The binder covers a surface of 4a-hydroxytetrahydrobiopterin dehydratase, from a Flavobacteriaceae bacterium, that spans an N-terminal helix, the neighbouring strands and the C-terminal helix. Acidic side chains lie among hydrophobic ones across this face. All structures and binding effects described here are computational predictions, with no experimental measurement behind them.

Target sequence: MTLYTSNTYAIALEEAAEHWHWLNGALNAEFLFLDFKEAFAFMQQVANLAENHQHHPDWQNIYNKVQIRLHTHDQKAVTDLDIELAKSISALYEKLISAKI

Starting binder, an 88-residue minibinder: SEERKENFKKAIKLYEKFAEKLEKVIEKVKKVKKEDEFKKALFAMKKRNLKRVINTLVAAYNPPEAEEIIKRLFKLLEKLEKELEKLN

Predicted complex (target, then binder):
Amino acid sequence: MTLYTSNTYAIALEEAAEHWHWLNGALNAEFLFLDFKEAFAFMQQVANLAENHQHHPDWQNIYNKVQIRLHTHDQKAVTDLDIELAKSISALYEKLISAKI
Amino acid sequence: SEERKENFKKAIKLYEKFAEKLEKVIEKVKKVKKEDEFKKALFAMKKRNLKRVINTLVAAYNPPEAEEIIKRLFKLLEKLEKELEKLN
């Protein structure tokens, strides 16, 4: 299991790096939607991704905003589990946006 | 070191692809017949993410080696700011 740092996380994320930033030992992202219904629909799909990965986010939703924080608690670090889930979430978001434009 | 030089090449390639993708998205969203609130939300998020990408790149690779990609990203930032101004 690879541990990541503030200097190595972005390269590992590849195209997803656009969405995620390092803050307090975790990957952090914020996704904005037109309204609450779209934000919640995104969260339902992220929940499915989290179950498939067997790895789950710390997150919150405020109206049209979904904030997601990823880290591996028992490692007290960002690991491959966080990188892979972040990539899946970013790919989901990009697919949803591509369908709307 | 050779590892540092290789990681730098990978990073530049990553950010060049990001810039190409972002430019296409901006042009496509400009032309979409959607509510201004949709465009505002998307452009605002892209602007915030771009600012963070620029800060990361500048902190990690301090010019001159990354000067070209940094200039390209700043031009995209200006474009996003201009589009948001049009929508306000």

At the start, the binder's first helix runs past target A10, I11, E14 and E18 and on to I101. Its second helix lies against target H21, the stretch from E30 to L32, and the C-terminal residues from Y93 onward.

## Variant 1: F74K

Relative to the starting design, F74K is predicted to make the minibinder a better binder of the target. Position 74 lies in the third helix, and neither side chain makes a steady contact with the target, so the contacts do not explain the gain. Trading a hydrophobic ring for a charge may suit the binder's own fold. F74K is carried forward.

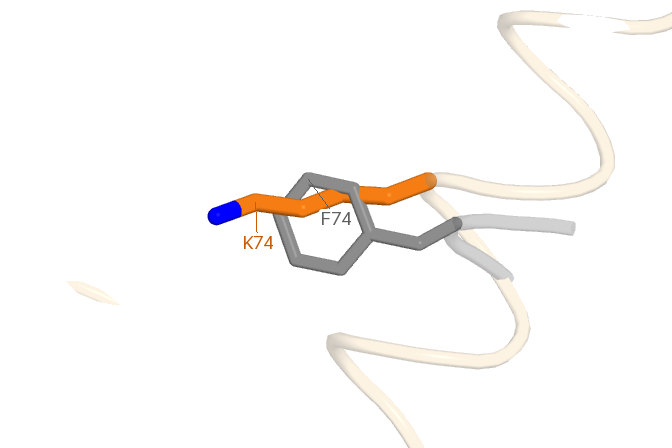
F74K, with no target residue near enough to draw; close-ups show the old side chain in gray, the new one in orange and target residues in blue. Each close-up shows one of several predicted models, with close polar atoms joined by dashes; some don't hold up in repeat predictions, and the text doesn't count them.

## Variant 2: F38Y/M45F/R52L

If F38Y/M45F/R52L is introduced into the second helix, predicted binding weakens sharply. F38 packs against target I97, K100 and I101, whereas Y38 keeps K100 but exchanges the isoleucines for L34. F45 retains the methionine's contacts with target F31, L32 and Y93 and adds H19. L52 rests against target H21, as the arginine does. Lost hydrophobic packing at position 38 is a plausible cause, though this variant cannot separate the mutations. None is kept.

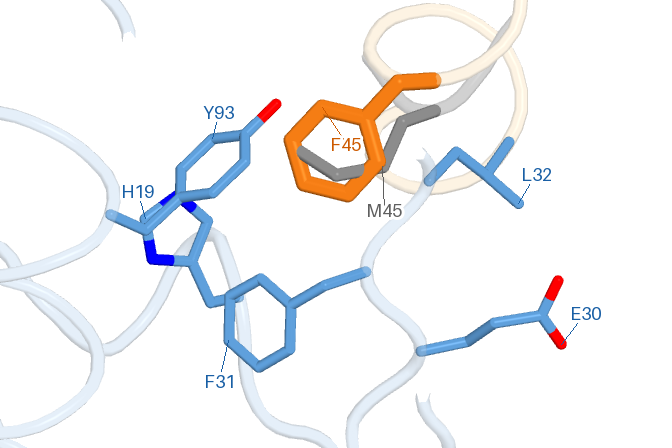
M45F with target H19, E30, F31, L32 and Y93.

## Variant 3: Y61F

Here Y61F is examined, and predicted binding is diminished by it. Y61, in a binder loop, only grazes target N7, and F61 has no steady contact. The mutation removes just a hydroxyl group, and so faint a contact does not readily account for the loss. Tyrosine stays.

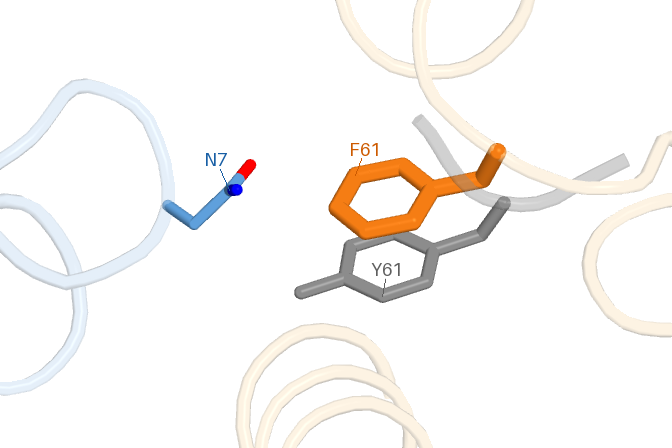
Y61F beside target N7.

## Variant 4: F38Y

Relative to the best design so far, F38Y alone gives a much poorer binder in the prediction. The ring again leaves target I97 and I101 to lie against L34 and K100. Binder K34 gains a hydrogen bond to the backbone of target K100, while binder K21 loses its salt bridge to target E94.

This mutation is enough to produce a large drop of the kind seen in variant 2. With these neighbours, the added hydroxyl seems to displace the ring from a hydrophobic patch without adequate compensation. The variant is set aside.

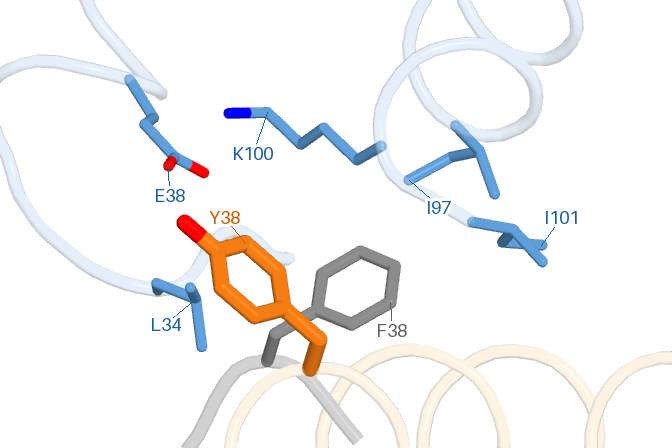
F38Y with target L34, E38, I97, K100 and I101.

## Variant 5: K10V/K28M/A44M

If K10V/K28M/A44M is introduced, binding is expected to weaken greatly. In the first helix, V10 still packs against target I11 and M28 against I101. In the second, M44 skims target L32 just as the alanine does. Binder V29 loses its contact with target I101, and binder K34 gains a hydrogen bond to the backbone of target K100.

The more hydrophobic side chains find no new partners, but these modest changes do not explain so large a loss or single out a mutation. All three are dropped.

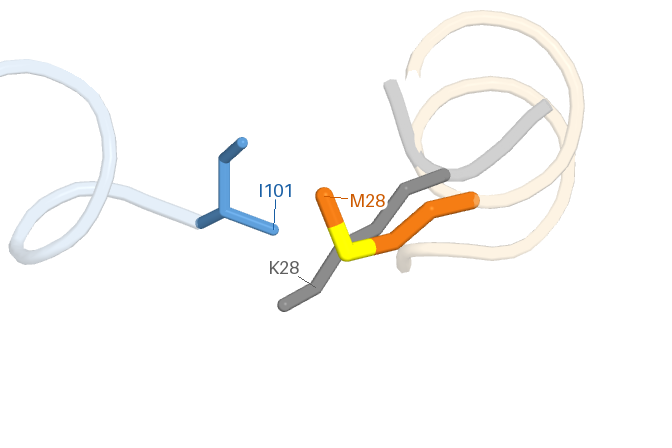
K28M next to target I101.

## Variant 6: F38Y/M45Q/R48T

Here F38Y/M45Q/R48T is examined, and predicted binding is enhanced. Y38 again moves to target L34 and K100, this time also hydrogen bonding to target E38. Q45 keeps the methionine's packing against target F31 and Y93 and adds hydrogen bonds to the backbone of E30 and L32. T48 gives up the arginine's salt bridge to target E30 and only brushes E30 and L32.

Elsewhere, binder L42 picks up target I101 and binder N49 hydrogen bonds to target E18. The K21 salt bridge to target E94 and the K28 packing against target I101 are lost.

A glutamine amide can pair with exposed backbone groups along a strand, which methionine cannot do well, and this may help offset the cost of Y38. The gain belongs to the combination, however, and it shows that a mutation unfavourable alone can be part of a favourable set. All three are carried forward.

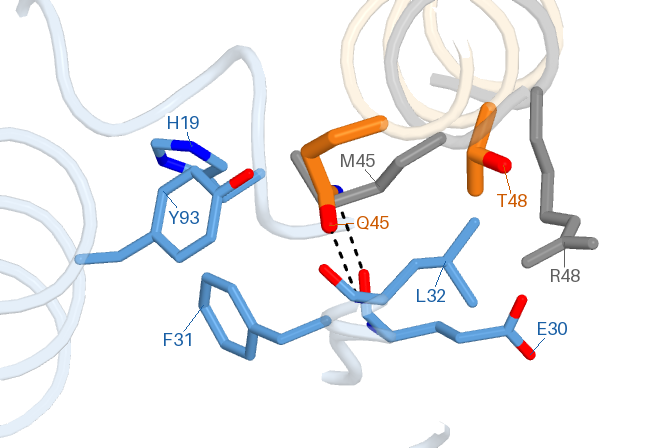
M45Q/R48T with target H19, E30, F31, L32 and Y93.

## Variant 7: L50F

Relative to the best design so far, L50F yields a better predicted binder. L50, in the second helix, has no steady target contact, while F50 packs against target E18. The binder also shifts on the surface: its L14, K17 and F18 now meet target E15. In exchange, binder N7 leaves target I11, L14 leaves target A10, and F18 leaves target E18.

A broad ring can lie along the aliphatic part of a glutamate, and the gain may come from this contact, the new pose or both. L50F is carried forward.

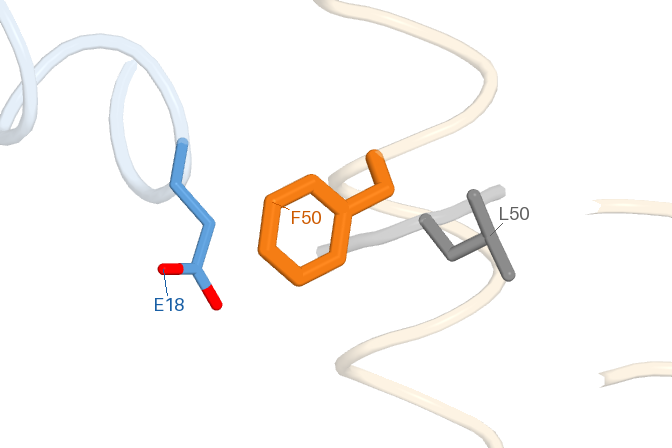
L50F beside target E18.

## Variant 8: Q45L

If Q45L is introduced, predicted binding stays about the same. In the shifted pose, Q45 hydrogen bonds to the backbone and side chain of target E30, and L45 replaces this with packing against the same residue. Binder F18 regains target E18, and binder Y38 hydrogen bonds to the backbone of target L32. The glutamine's hydrogen bonds therefore look replaceable in this setting. With no gain, Q45 stays.

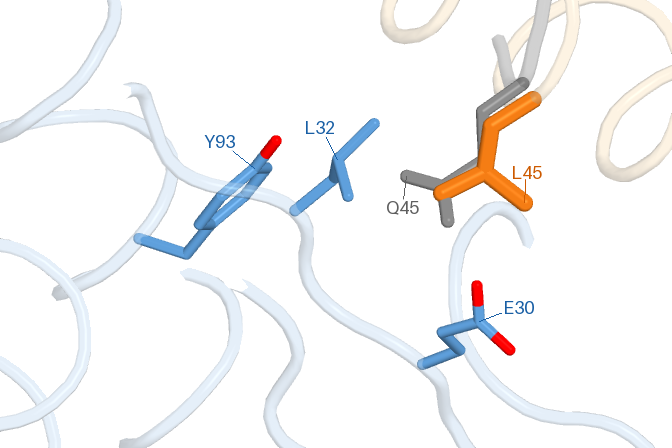
Q45L with target E30, L32 and Y93.

## Variant 9: L42M

Here L42M is examined, and modelled binding is essentially unaffected. Both side chains pack from the second helix against target I101, and binder Y38 gains a hydrogen bond to the backbone of target L32. Either aliphatic shape appears able to cover the isoleucine. L42 is retained.

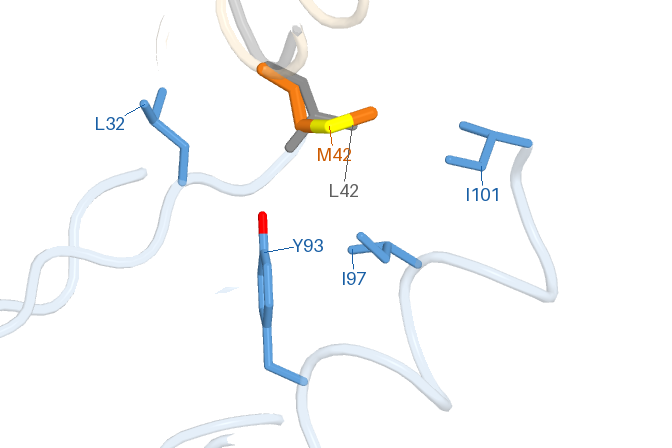
L42M with target L32, Y93, I97 and I101.

## Variant 10: Y61T

Relative to the best design so far, Y61T gives an equivalent binder by prediction. Y61 now hydrogen bonds to the backbone of target N7 and packs against I11, while the short threonine scarcely reaches I11. Binder L57 takes up packing against target I11, and binder A60 against target N7, which may make up the difference. Y61 is retained.

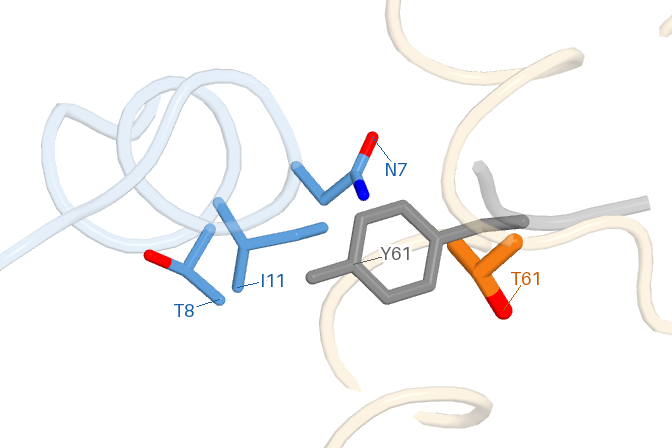
Y61T with target N7, T8 and I11.

## Variant 11: Y61E

If Y61E is introduced, binding is expected to change little. E61 loses the tyrosine's contacts with target N7 and I11 and makes no steady replacement. Binder L57 again covers target I11, while binder V53 loses target E18. The tyrosine seems dispensable here, although Y61F was unfavourable in the earlier design and pose. The mutation is not kept.

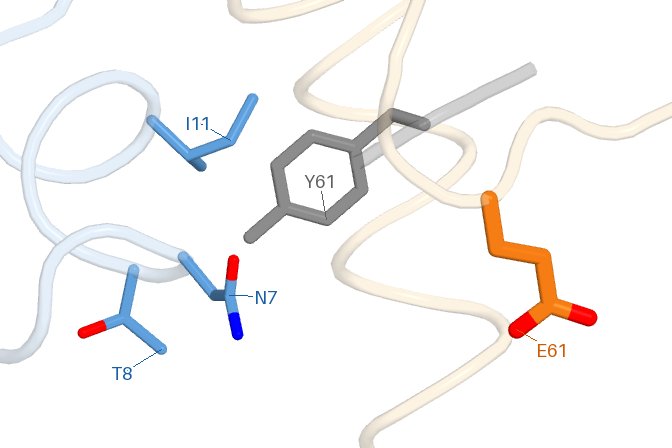
Y61E with target N7, T8 and I11.

## Variant 12: K39A/F43L/K46R

Here K39A/F43L/K46R, all in the second helix, is examined, and predicted binding is about unchanged. K39 lightly touches target K100 and I101, and A39 only I101. L43 packs against target I101 as the phenylalanine does, and R46 preserves the lysine's salt bridges to target E18 and E94. Binder L42 adds target I97, and Y38 hydrogen bonds to the backbone of target L32.

Hydrophobic cover and positive charge both survive, which probably explains the tie. The set is not adopted.

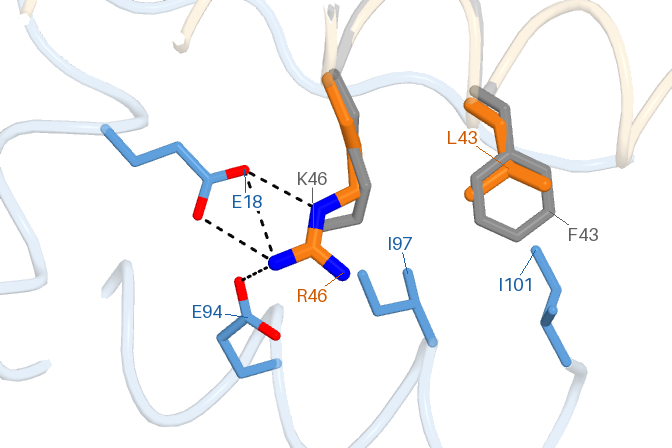
F43L/K46R with target E18, E94, I97 and I101.

## Variant 13: V53A

Relative to the best design so far, V53A is predicted to bind equally well. V53, in the second helix, packs against target A17 and E18, which the smaller alanine hardly reaches. Binder F18 picks up target A17, L57 picks up target I11, and K17 forms a salt bridge with target E15. These neighbours may compensate for the missing methyl groups. V53 stays.

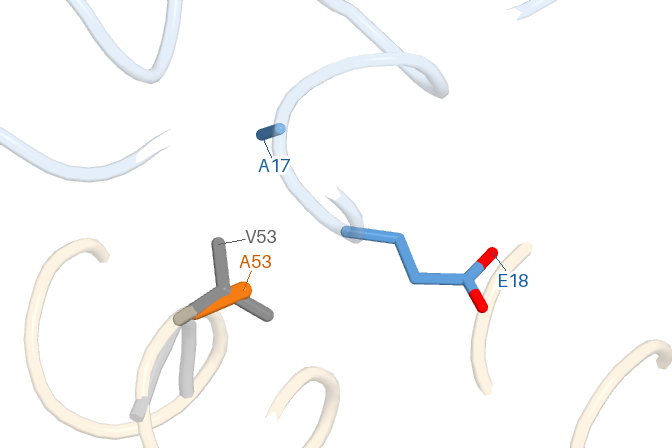
V53A with target A17 and E18.

## Variant 14: K46R/N49A/F50I

If K46R/N49A/F50I is introduced, predicted binding weakens. The salt bridges from K46 to target E18 and E94 disappear, and R46 instead packs against target I97 and hydrogen bonds to its backbone. N49 and F50 pack against target E18, but A49 and I50 have no steady contact. The pose shifts, with binder L14, K17 and F18 leaving target E15 and binder N7 settling against target N7 and I11.

Since R46 keeps its salt bridges in variant 12, arginine alone is an unlikely cause. Losing the combined hold on target E18 is a more plausible one, though positions 49 and 50 cannot be told apart here. The set is discarded.

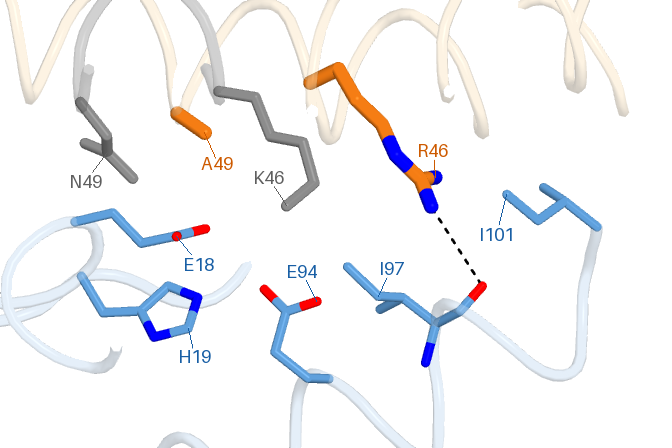
K46R/N49A with target E18, H19, E94, I97 and I101.

## Variant 15: K17A/F50H/A60V

Here K17A/F50H/A60V is examined, and computed binding is largely unaffected. A17 still packs against target E15, H50 keeps a ring against target E18, and V60 turns the alanine's glancing contact with target N7 into packing. Binder Y61 loses its hydrogen bond to the backbone of target N7. Meanwhile binder Y38 and Q45 engage target L32, and L57 meets target I11.

A smaller, more polar ring seems adequate at position 50 in this combination. The best design so far is unchanged.

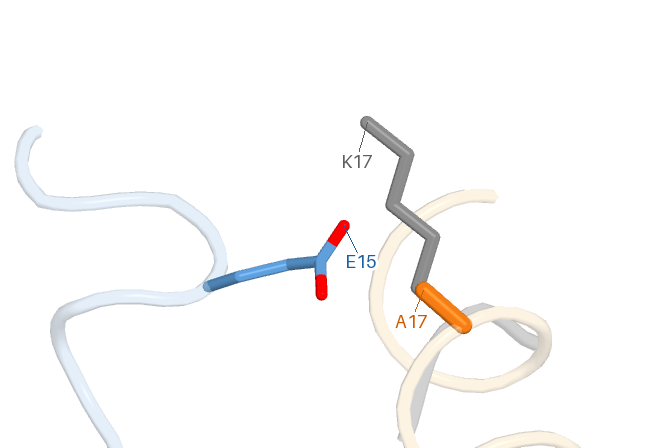
K17A beside target E15.

## Variant 16: K17E/F50W/A60K

Relative to the best design so far, K17E/F50W/A60K makes a comparable binder in the model. E17 places a negative charge near target E15, where the lysine packs. W50 lies against target E18, and K60 packs against target N7. Binder Y61 again loses its backbone hydrogen bond to target N7, while L57 gains target I11.

Any repulsion at position 17 is apparently small or offset, and the tie is consistent with position 50 accepting rings of different sizes. The set is not kept.

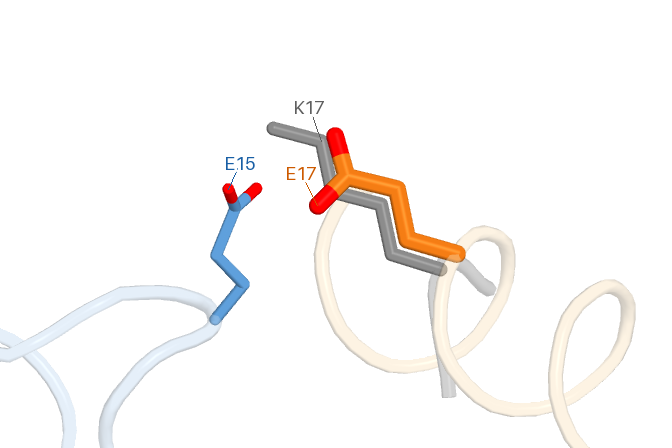
K17E beside target E15.

## Variant 17: K10R

If K10R is introduced, predicted binding holds steady. Lysine and arginine both pack from the first helix against target I11, with no contact changes elsewhere. Each offers a long aliphatic stem with a positive tip, so the exchange probably matters little to this contact. K10 stays.

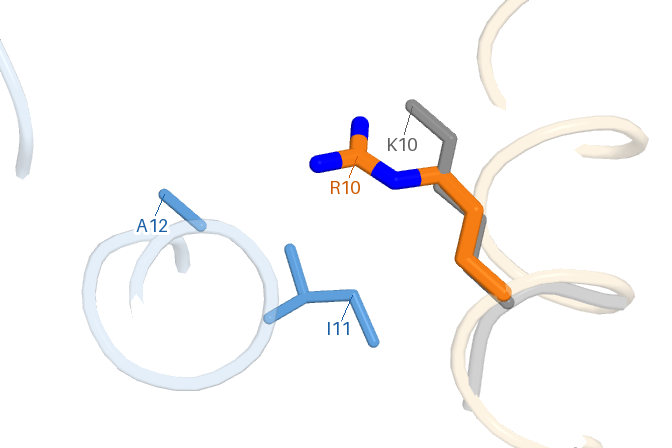
K10R with target I11 and A12.

## Variant 18: K39A

Here K39A is examined alone, and expected binding is about the same. The lysine's faint contacts with target K100 and I101 vanish. Binder N7 gains target I11, F18 gains target A17 and Y38 hydrogen bonds to the backbone of target L32, while K28 loses its packing against target I101. Position 39 appears peripheral, and the mutation is not adopted.

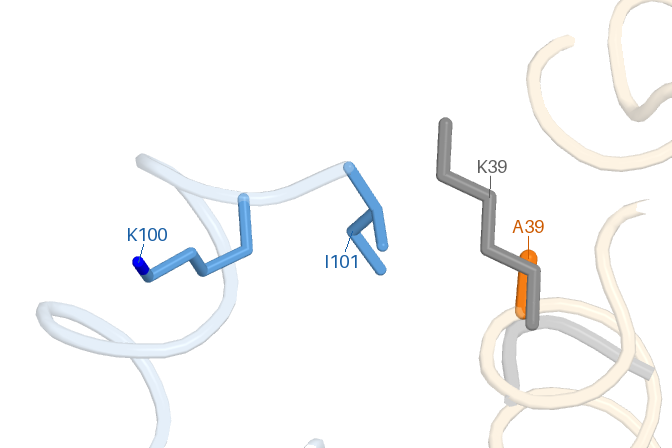
K39A with target K100 and I101.

## The final design

The best design overall is variant 7, which carries F38Y/M45Q/R48T/L50F/F74K. It is predicted to bind far better than the starting design, and its interface is modelled with confidence.

Final sequence: SEERKENFKKAIKLYEKFAEKLEKVIEKVKKVKKEDEYKKALFAQKKTNFKRVINTLVAAYNPPEAEEIIKRLKKLLEKLEKELEKLN

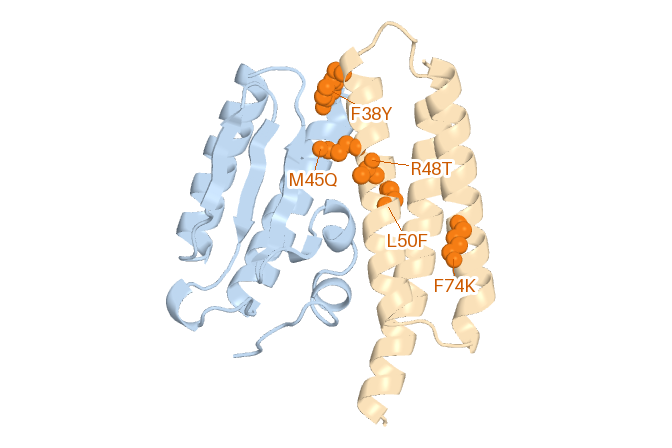
The final complex, with the target in pale blue, the binder in pale orange and side chains that differ from the start as orange spheres.

## What this target wants

The predictions favor a binder that surrounds target E18. Binder K21 and K46 form salt bridges to it, with K46 also reaching target E94, while N49, F50 and V53 pack against it. Position 46 suits a long positive side chain. Position 50 suits a ring: phenylalanine improves on leucine, and histidine and tryptophan are tolerated within their combinations. Beside this cluster, binder L14, K17 and F18 cover target E15.

At the target's C-terminus, the models favor hydrophobic cover of I101 from positions 42 and 43, with some freedom of shape, alongside binder K28. Along the strands, Y38 lies against target L32, F33 and L34, Q45 hydrogen bonds to target E30, and R52 to target H21. Leucine serves about as well at position 45 in the final pose. Positions 39, 53 and 61 tolerate smaller side chains in that pose, and lysine is favored over phenylalanine at position 74, away from the interface.

The predictions argue against changing positions 46, 49 and 50 together in a way that releases target E18, and against the hydrophobic set K10V/K28M/A44M. They also disfavor Y61F in the earlier design, and F38Y without suitable partners: that tyrosine accompanies a gain only when introduced with M45Q/R48T.